User: The target is a Nif11 domain-containing protein from Desulfobacter, possibly just one domain of it. Where does this 89-residue minibinder sit on it?

Target sequence: MTIQNAINFIRQAQHDNDFRSKLVKADTSQIRQEILDQNDLIFTPEEFEEAYSLTLFKCQHQENADALMAFRMWWIMLYRSPDSGVTSP

Starting binder sequence: SKAEKEAILSAILAAMASLVNPEERSMTGEEILKILSLADKLVKKDPELKRMVAKVFGMSPDDVDALIRIAKRNARHLLEKEIKRILGQ

Here is the predicted structure of the unmutated complex.
């Protein structure tokens, strides 16, 4: 687990709609974690926030900073999304 | 109108920001869920509103429905926690 993995995640997920779609379609946090593991993108929530801060610091345009802030909201809502849809067998 | 759509967009973003920032939350889970449920209906009727939301998040308009679904799931979970705190605490 590293901050570099989180940086790589931010970079990939901002530009790869198919990758984002796979993460959204995952029914549980375990499946999402497996997707990340398969792509060598394992990181902690703390490492994500640090990677976000570093990426935001490097932004030179307000539009890019706004997009990154929106991306953070998306990821937080996704990874905190409860598995409580307890409909799996 | 454009002004109405911008107001709706602002309400959607405020609801999502409230979901991800518990320390500065200004809305209850019920209020957030009401806004997001209305947003869900409106983006299905109004392709321009859907594109406006998509632009903020740097995603395809096709992914906006999934974004709102995830946000509603988070809001529903928040509401459940609020109810449990009132009744079981």

Advisor: It lies against a helical surface that includes target V24 and the stretch from A70 to R80, beside the loop that ends the target chain. All structures and binding effects here are computed rather than measured, so they may be mistaken.

User: I'll call the best binder so far the template and make each mutant from it. Would L to M at position 19, V to I at 20 and A to P at 71 be worth keeping?

Advisor: No, predicted binding declines sharply. Binder V20 rests against target M73 and I76, while L19 and A71 only graze the target. The mutant cannot be placed reliably. Proline may disrupt helix 4, but the three effects cannot be separated.

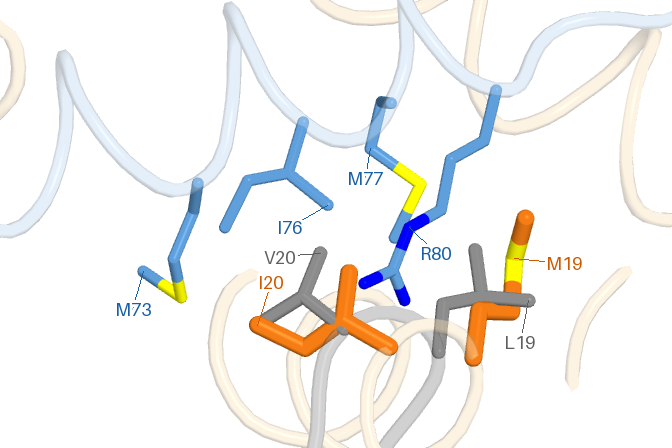
V to I at 20 and L to M at 19 near target M73, I76, M77 and R80, with old side chains gray, new ones orange and target residues blue. Here and below, any dashes link polar atoms that lie close in one sampled model; some don't hold up in repeat predictions, and the text doesn't count them.

User: Is M to D at position 16 likely to make the binder stickier?

Advisor: No, it is predicted to be far less sticky. Binder M16 lies against target M77, and with aspartate no dependable complex emerges. A short, charged side chain probably suits this greasy spot poorly.

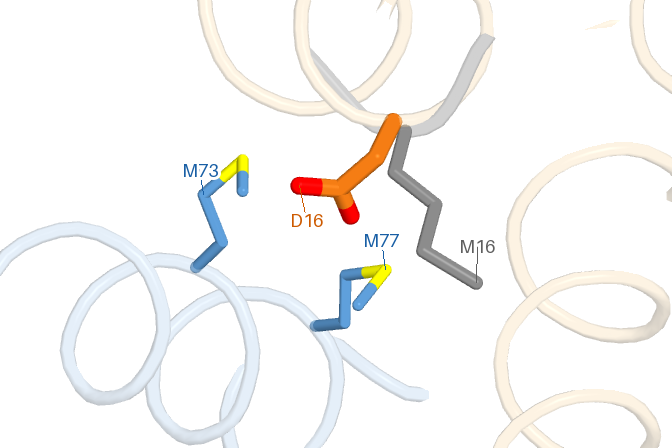
M to D at 16, overlaid on the template's pose, near target M73 and M77.

User: Are V to Y at position 20 and R to I at 73 expected to increase affinity?

Advisor: No, a large decrease is expected. Binder V20 loses its place against target M73 and I76, and binder R73 its hydrogen bond to target S81, as no convincing arrangement remains. Tyrosine may be too bulky, and isoleucine's side chain cannot hydrogen-bond.

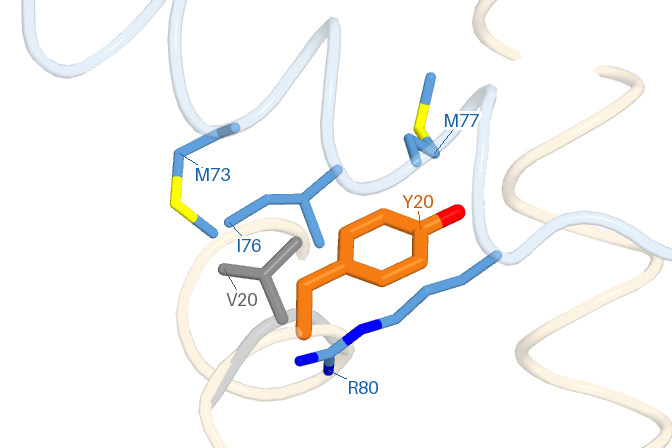
V to Y at 20 near target M73, I76, M77 and R80.

User: Is binding lower or higher after F to E at position 57 and R to Y at 73?

Advisor: Much lower, by prediction, and the binding mode becomes uncertain. Binder F57 covers target A70 and M73, a nonpolar patch unlikely to welcome a charge, though losing the arginine may also matter.

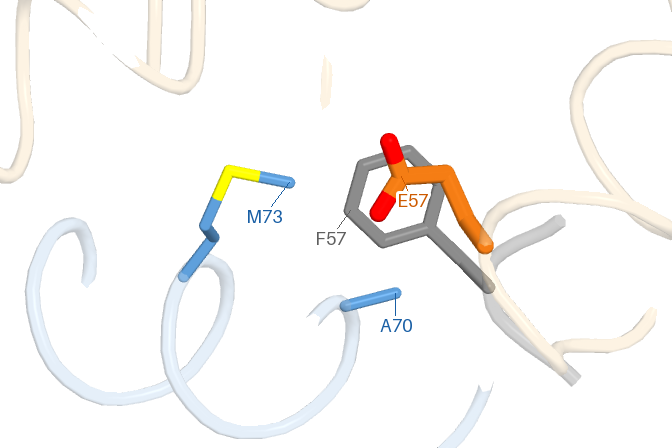
F to E at 57, overlaid on the template's pose, near target A70 and M73.

User: True or false: N to L at position 74 would outperform the template.

Advisor: True, it is predicted to outperform it. Asparagine hydrogen-bonds to the backbone of target M77, whereas leucine spreads across M77, R80 and S81. Binder R73 loses its bond to target S81, but binder N21 gains one to target R72, and binder L67 reaches target M77. Broader packing seems to outweigh the lost bonds. This becomes the template.

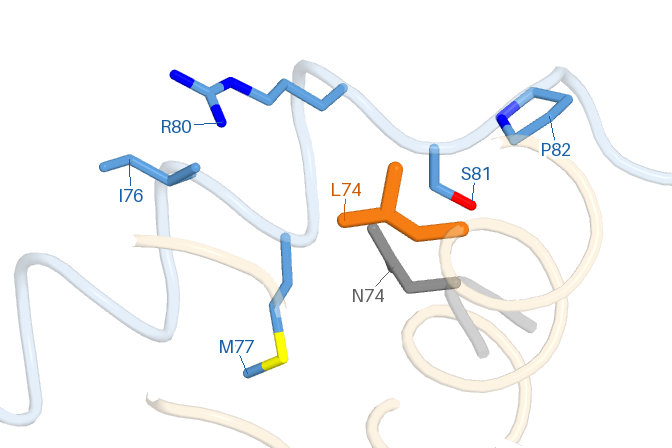
N to L at 74 near target M77, R80 and S81.

User: With S to D at position 60 and A to D at 66, is the binder tighter or looser?

Advisor: Tighter in the model. Binder A66 hardly reaches target V24, but aspartate sits against it and forms a salt bridge with target K25. Binder D60 only brushes target N17, so the charge pair is the likelier cause, though it is not tested alone. Both substitutions carry forward.

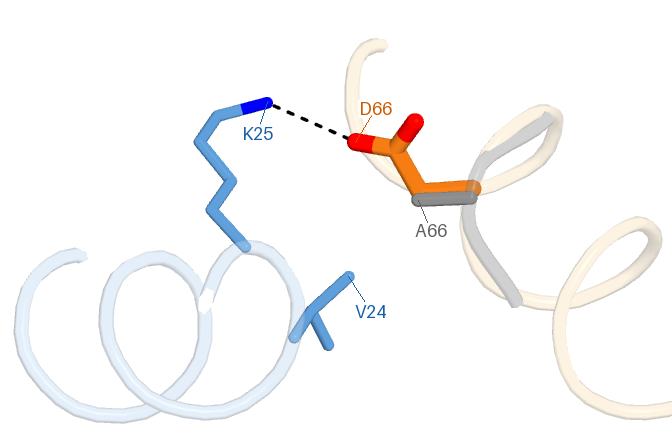
A to D at 66 near target V24 and K25.

User: Would L to V at position 13, D to E at 63, I to M at 70 and A to F at 71 be worth adopting?

Advisor: No, predicted binding declines. Binder D63 hydrogen-bonds to target S21 and pairs with K25, and the longer glutamate keeps neither contact. Binder M70 gives up target L78 and S81. Binder F71 gains target M73 and M77, but binder M16 and F57 lose M77, perhaps crowded out.

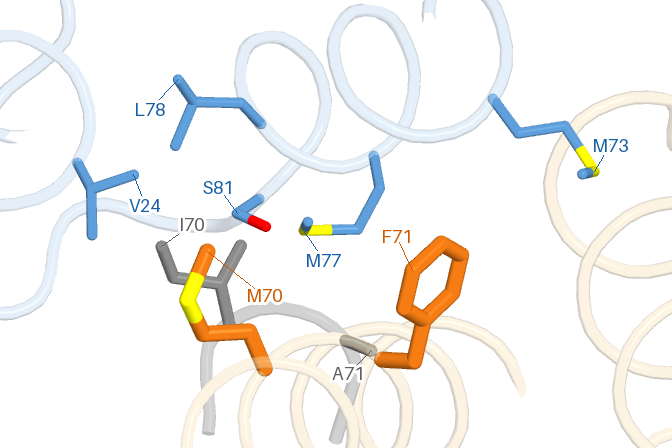
I to M at 70 and A to F at 71 near target V24, M73, M77, L78 and S81.

User: Are L to S at position 19 and L to M at 67 likely to make it stickier?

Advisor: No, likely less sticky, the model says. Position 19 stays peripheral, and binder M67 touches target W74 and M77 just as leucine does. However, binder F57 loses both of those residues, which may explain the drop.

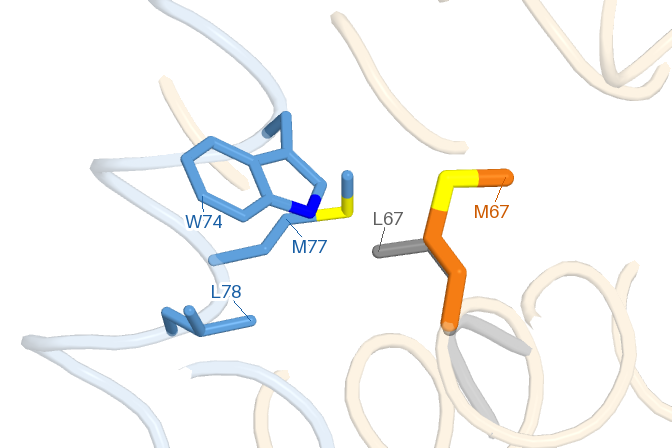
L to M at 67 near target W74, M77 and L78.

User: Should affinity increase with G to S at position 58, R to H at 73 and L to H at 74?

Advisor: No, a large decrease is expected. Binder S58 keeps the backbone bond to target R20. Binder H73 loses target P82, and H74 trades target M77 for P82. The more polar ring may fit worse than leucine, but these shifts hardly explain so large a fall.

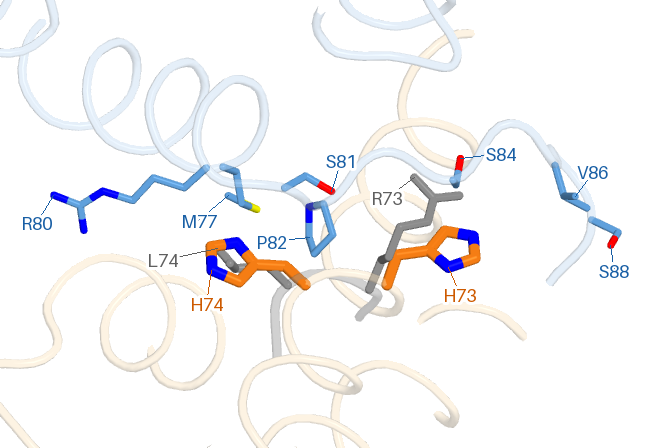
L to H at 74 and R to H at 73 near target M77, R80, S81, P82 and S84.

User: Is binding lower or higher after M to A at position 52, V to I at 56, D to P at 65 and I to V at 68?

Advisor: Higher, by prediction. Position 56 skims target A70 before and after, the others make no lasting contact, and binder L74 even loses target M77. The contacts don't explain the gain, which might arise within the binder's own fold. All four join the template.

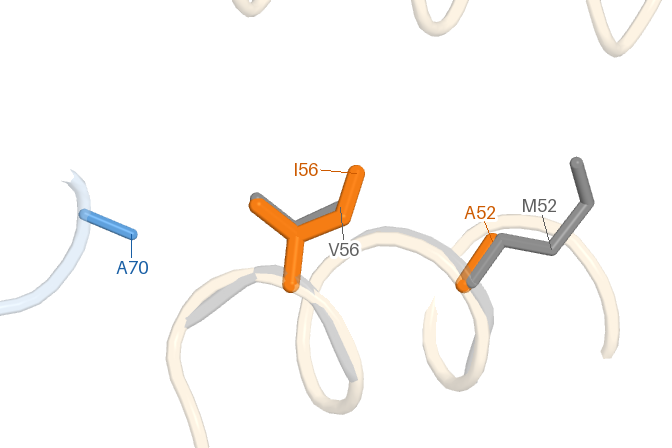
V to I at 56 and M to A at 52, with target A70.

User: True or false: L to A at position 19, D to E at 60 and R to F at 73 would beat the template.

Advisor: False, it is predicted to underperform. Binder E60 gains a hydrogen bond to target N17, but A19 loses its backbone bond to target R80. Phenylalanine at 73 still touches target P82 and S84, without arginine's bonds to S81 and the P82 backbone. Those losses plausibly dominate.

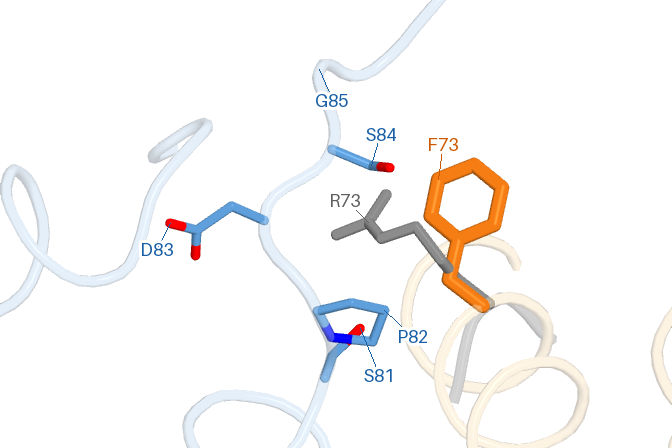
R to F at 73 near target S81, P82, D83 and S84.

User: Is the mutant with G to Y at position 58, D to Q at 63 and R to N at 73 tighter or looser?

Advisor: Looser in the model. Binder Y58 loses glycine's backbone bond to target R20. Neutral Q63 bonds to target N17 and R20 but gives up S21 and the K25 salt bridge, and the short N73 scarcely reaches target P82. Any of these could contribute.

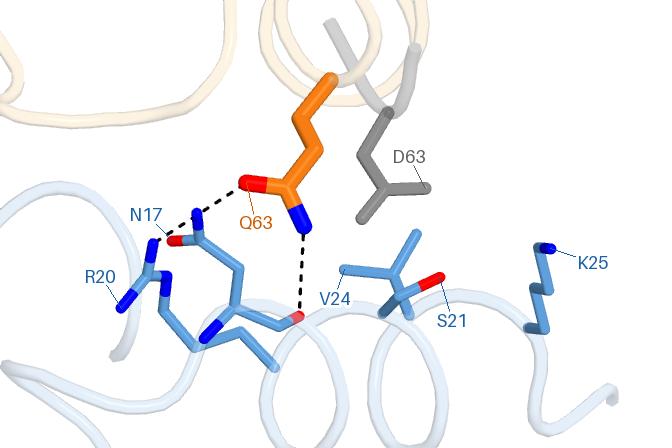
D to Q at 63 near target N17, R20, S21 and K25.

User: Would E to F at position 4, A to Q at 17 and H to W at 77 be worth keeping?

Advisor: Yes, predicted binding improves. Histidine at 77 touches only target P82, while tryptophan's larger ring also covers T87 and S88, and binder K84 now reaches target P89. Binder Q17 makes fuller contact with target M73, and F4 stays off the interface. Wider coverage of the tail may help, though no substitution is isolated. This is the new template.

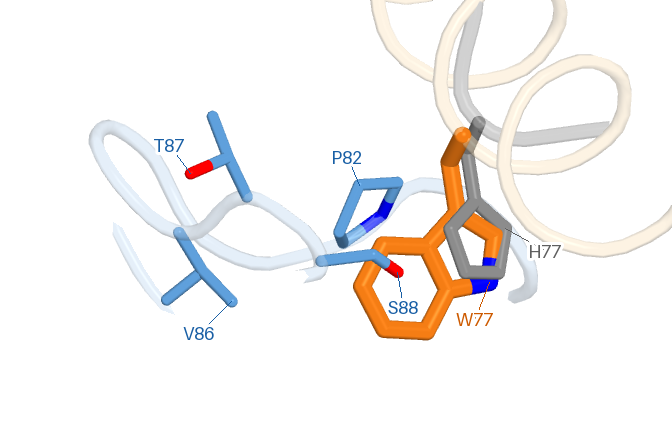
H to W at 77 near target P82, T87 and S88.

User: Are I to Q at position 70 and L to V at 74 likely to make it stickier?

Advisor: No, predicted binding is about unchanged. Binder Q70 swaps packing against target V24 for hydrogen bonds to the V24 and A26 backbone, V74 adds target M77, and binder R69 pairs with target D27. Contacts with target S88 and P89 are lost, perhaps cancelling the gains. The template stays.

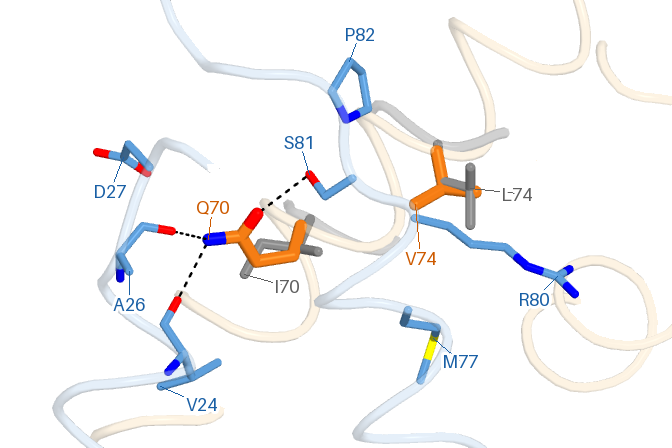
I to Q at 70 and L to V at 74 near target V24, A26, M77, R80 and S81.

User: Are P to E at position 22, I to V at 56, R to H at 73 and L to V at 74 expected to raise affinity?

Advisor: No, a decrease is expected. Binder E22 forms a salt bridge with target R80, but binder R25 also comes near that arginine and may repel it. Binder H73 loses the bond to the target P82 backbone, and the hold on the tail loosens at S88 and P89.

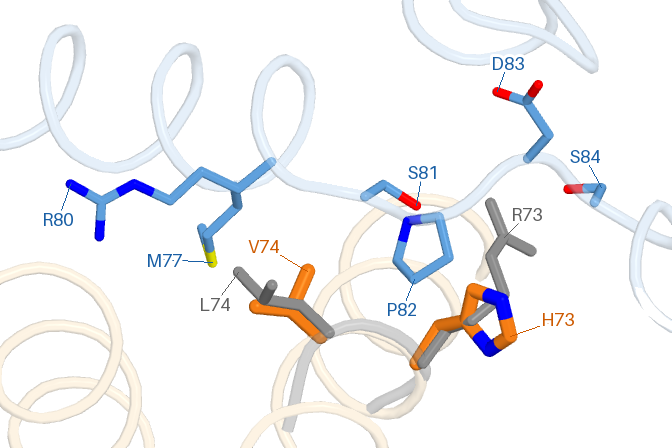
L to V at 74 and R to H at 73 near target R80, S81, P82 and S84.

User: Is binding lower or higher after L to V at position 74 alone?

Advisor: Lower, by prediction. The shorter valine touches target M77 instead of R80. Binder I70 loses its backbone bond to target S81, W77 loses target S88, and K84 loses target P89. Leucine's reach seems to help seat the tail, and glutamine at 70 probably offsets this cost in the earlier tie.

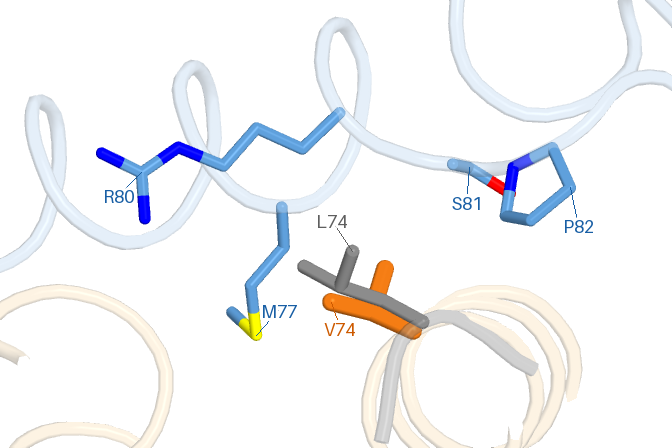
L to V at 74 near target M77, R80 and S81.

User: True or false: L to D at position 19, V to M at 20, I to L at 70 and K to L at 84 would outperform the template.

Advisor: False, it is predicted to do far worse, with no trustworthy complex. The substitutions disturb binder V20 against target M73 and I76, binder I70 against target V24 and L78, and binder K84 at the tail. The blame cannot be divided.

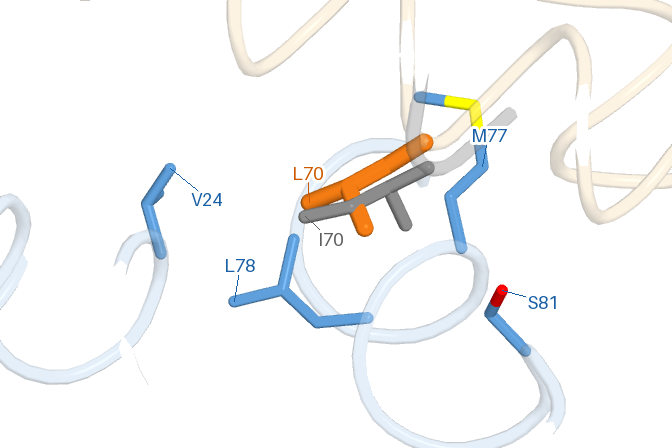
I to L at 70, overlaid on the template's pose, near target V24, L78 and S81.

User: Does M to L at position 59 give a tighter or a looser binder?

Advisor: Looser in the model. Leucine keeps methionine's contact with target W74 and adds R20, while binder K84 loses target P89. Unbranched methionine may fit better, but the local contacts don't show why.

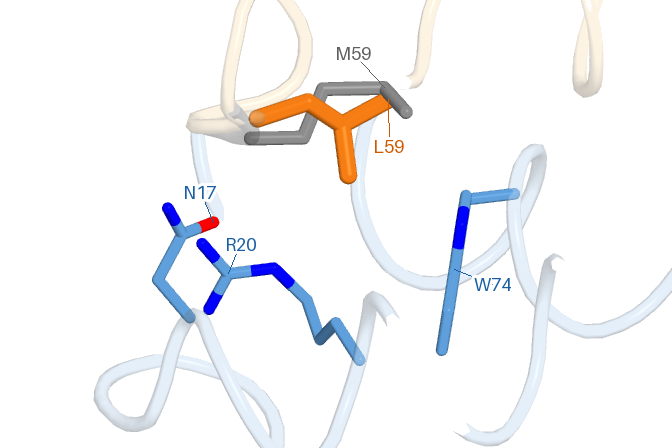
M to L at 59 near target R20 and W74.

User: Would L to P at position 19, D to I at 66, R to N at 73 and L to F at 78 be worth adopting?

Advisor: No, predicted binding declines steeply. Binder I66 cannot form a salt bridge with target K25, and binder D63 loses its own as well. Binder N73 leaves target P82 for the S88 backbone, and proline may strain helix 1. The new contact between binder F78 and target R80 apparently cannot compensate.

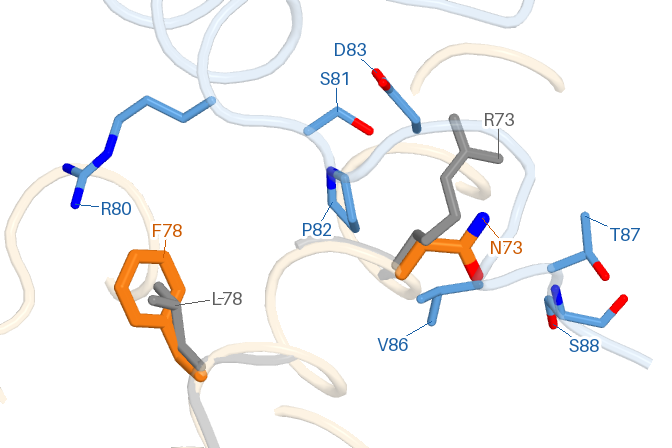
R to N at 73 and L to F at 78 near target R80, P82 and S88.

User: Which design is best overall, and what does this target want?

Advisor: The best is the template that gains F4, Q17 and W77, and it also carries A52, I56, D60, P65, D66, V68 and L74. It is predicted to bind far better than the start, with a confidently modelled interface.

Final binder sequence: SKAFKEAILSAILAAMQSLVNPEERSMTGEEILKILSLADKLVKKDPELKRAVAKIFGMDPDDVPDLVRIAKRLARWLLEKEIKRILGQ

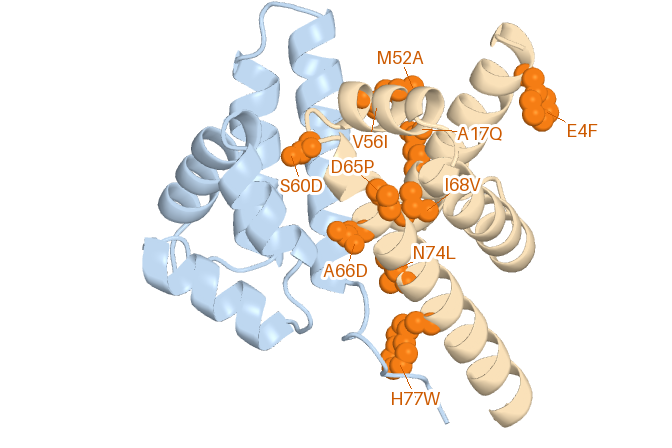
The final complex, with the target pale blue, the binder pale orange and side chains that differ from the start as orange spheres.

The predictions favor a nonpolar center, with binder M16, V20, F57, M59 and L67 covering target A70, M73, W74, I76 and M77. At one edge, they favor aspartates at binder positions 63 and 66 facing target K25, and I70 against target V24 and L78, although glutamine may also serve there. Along the target's tail, they favor long or broad side chains: binder R73, L74, W77 and K84.

They disfavor charge at binder position 16, valine alone at 74 and leucine at 59. Mutants that put a charge at 57, enlarge V20, or replace D63 or R73 also all fare worse, but each carries other substitutions, so those warnings are less certain.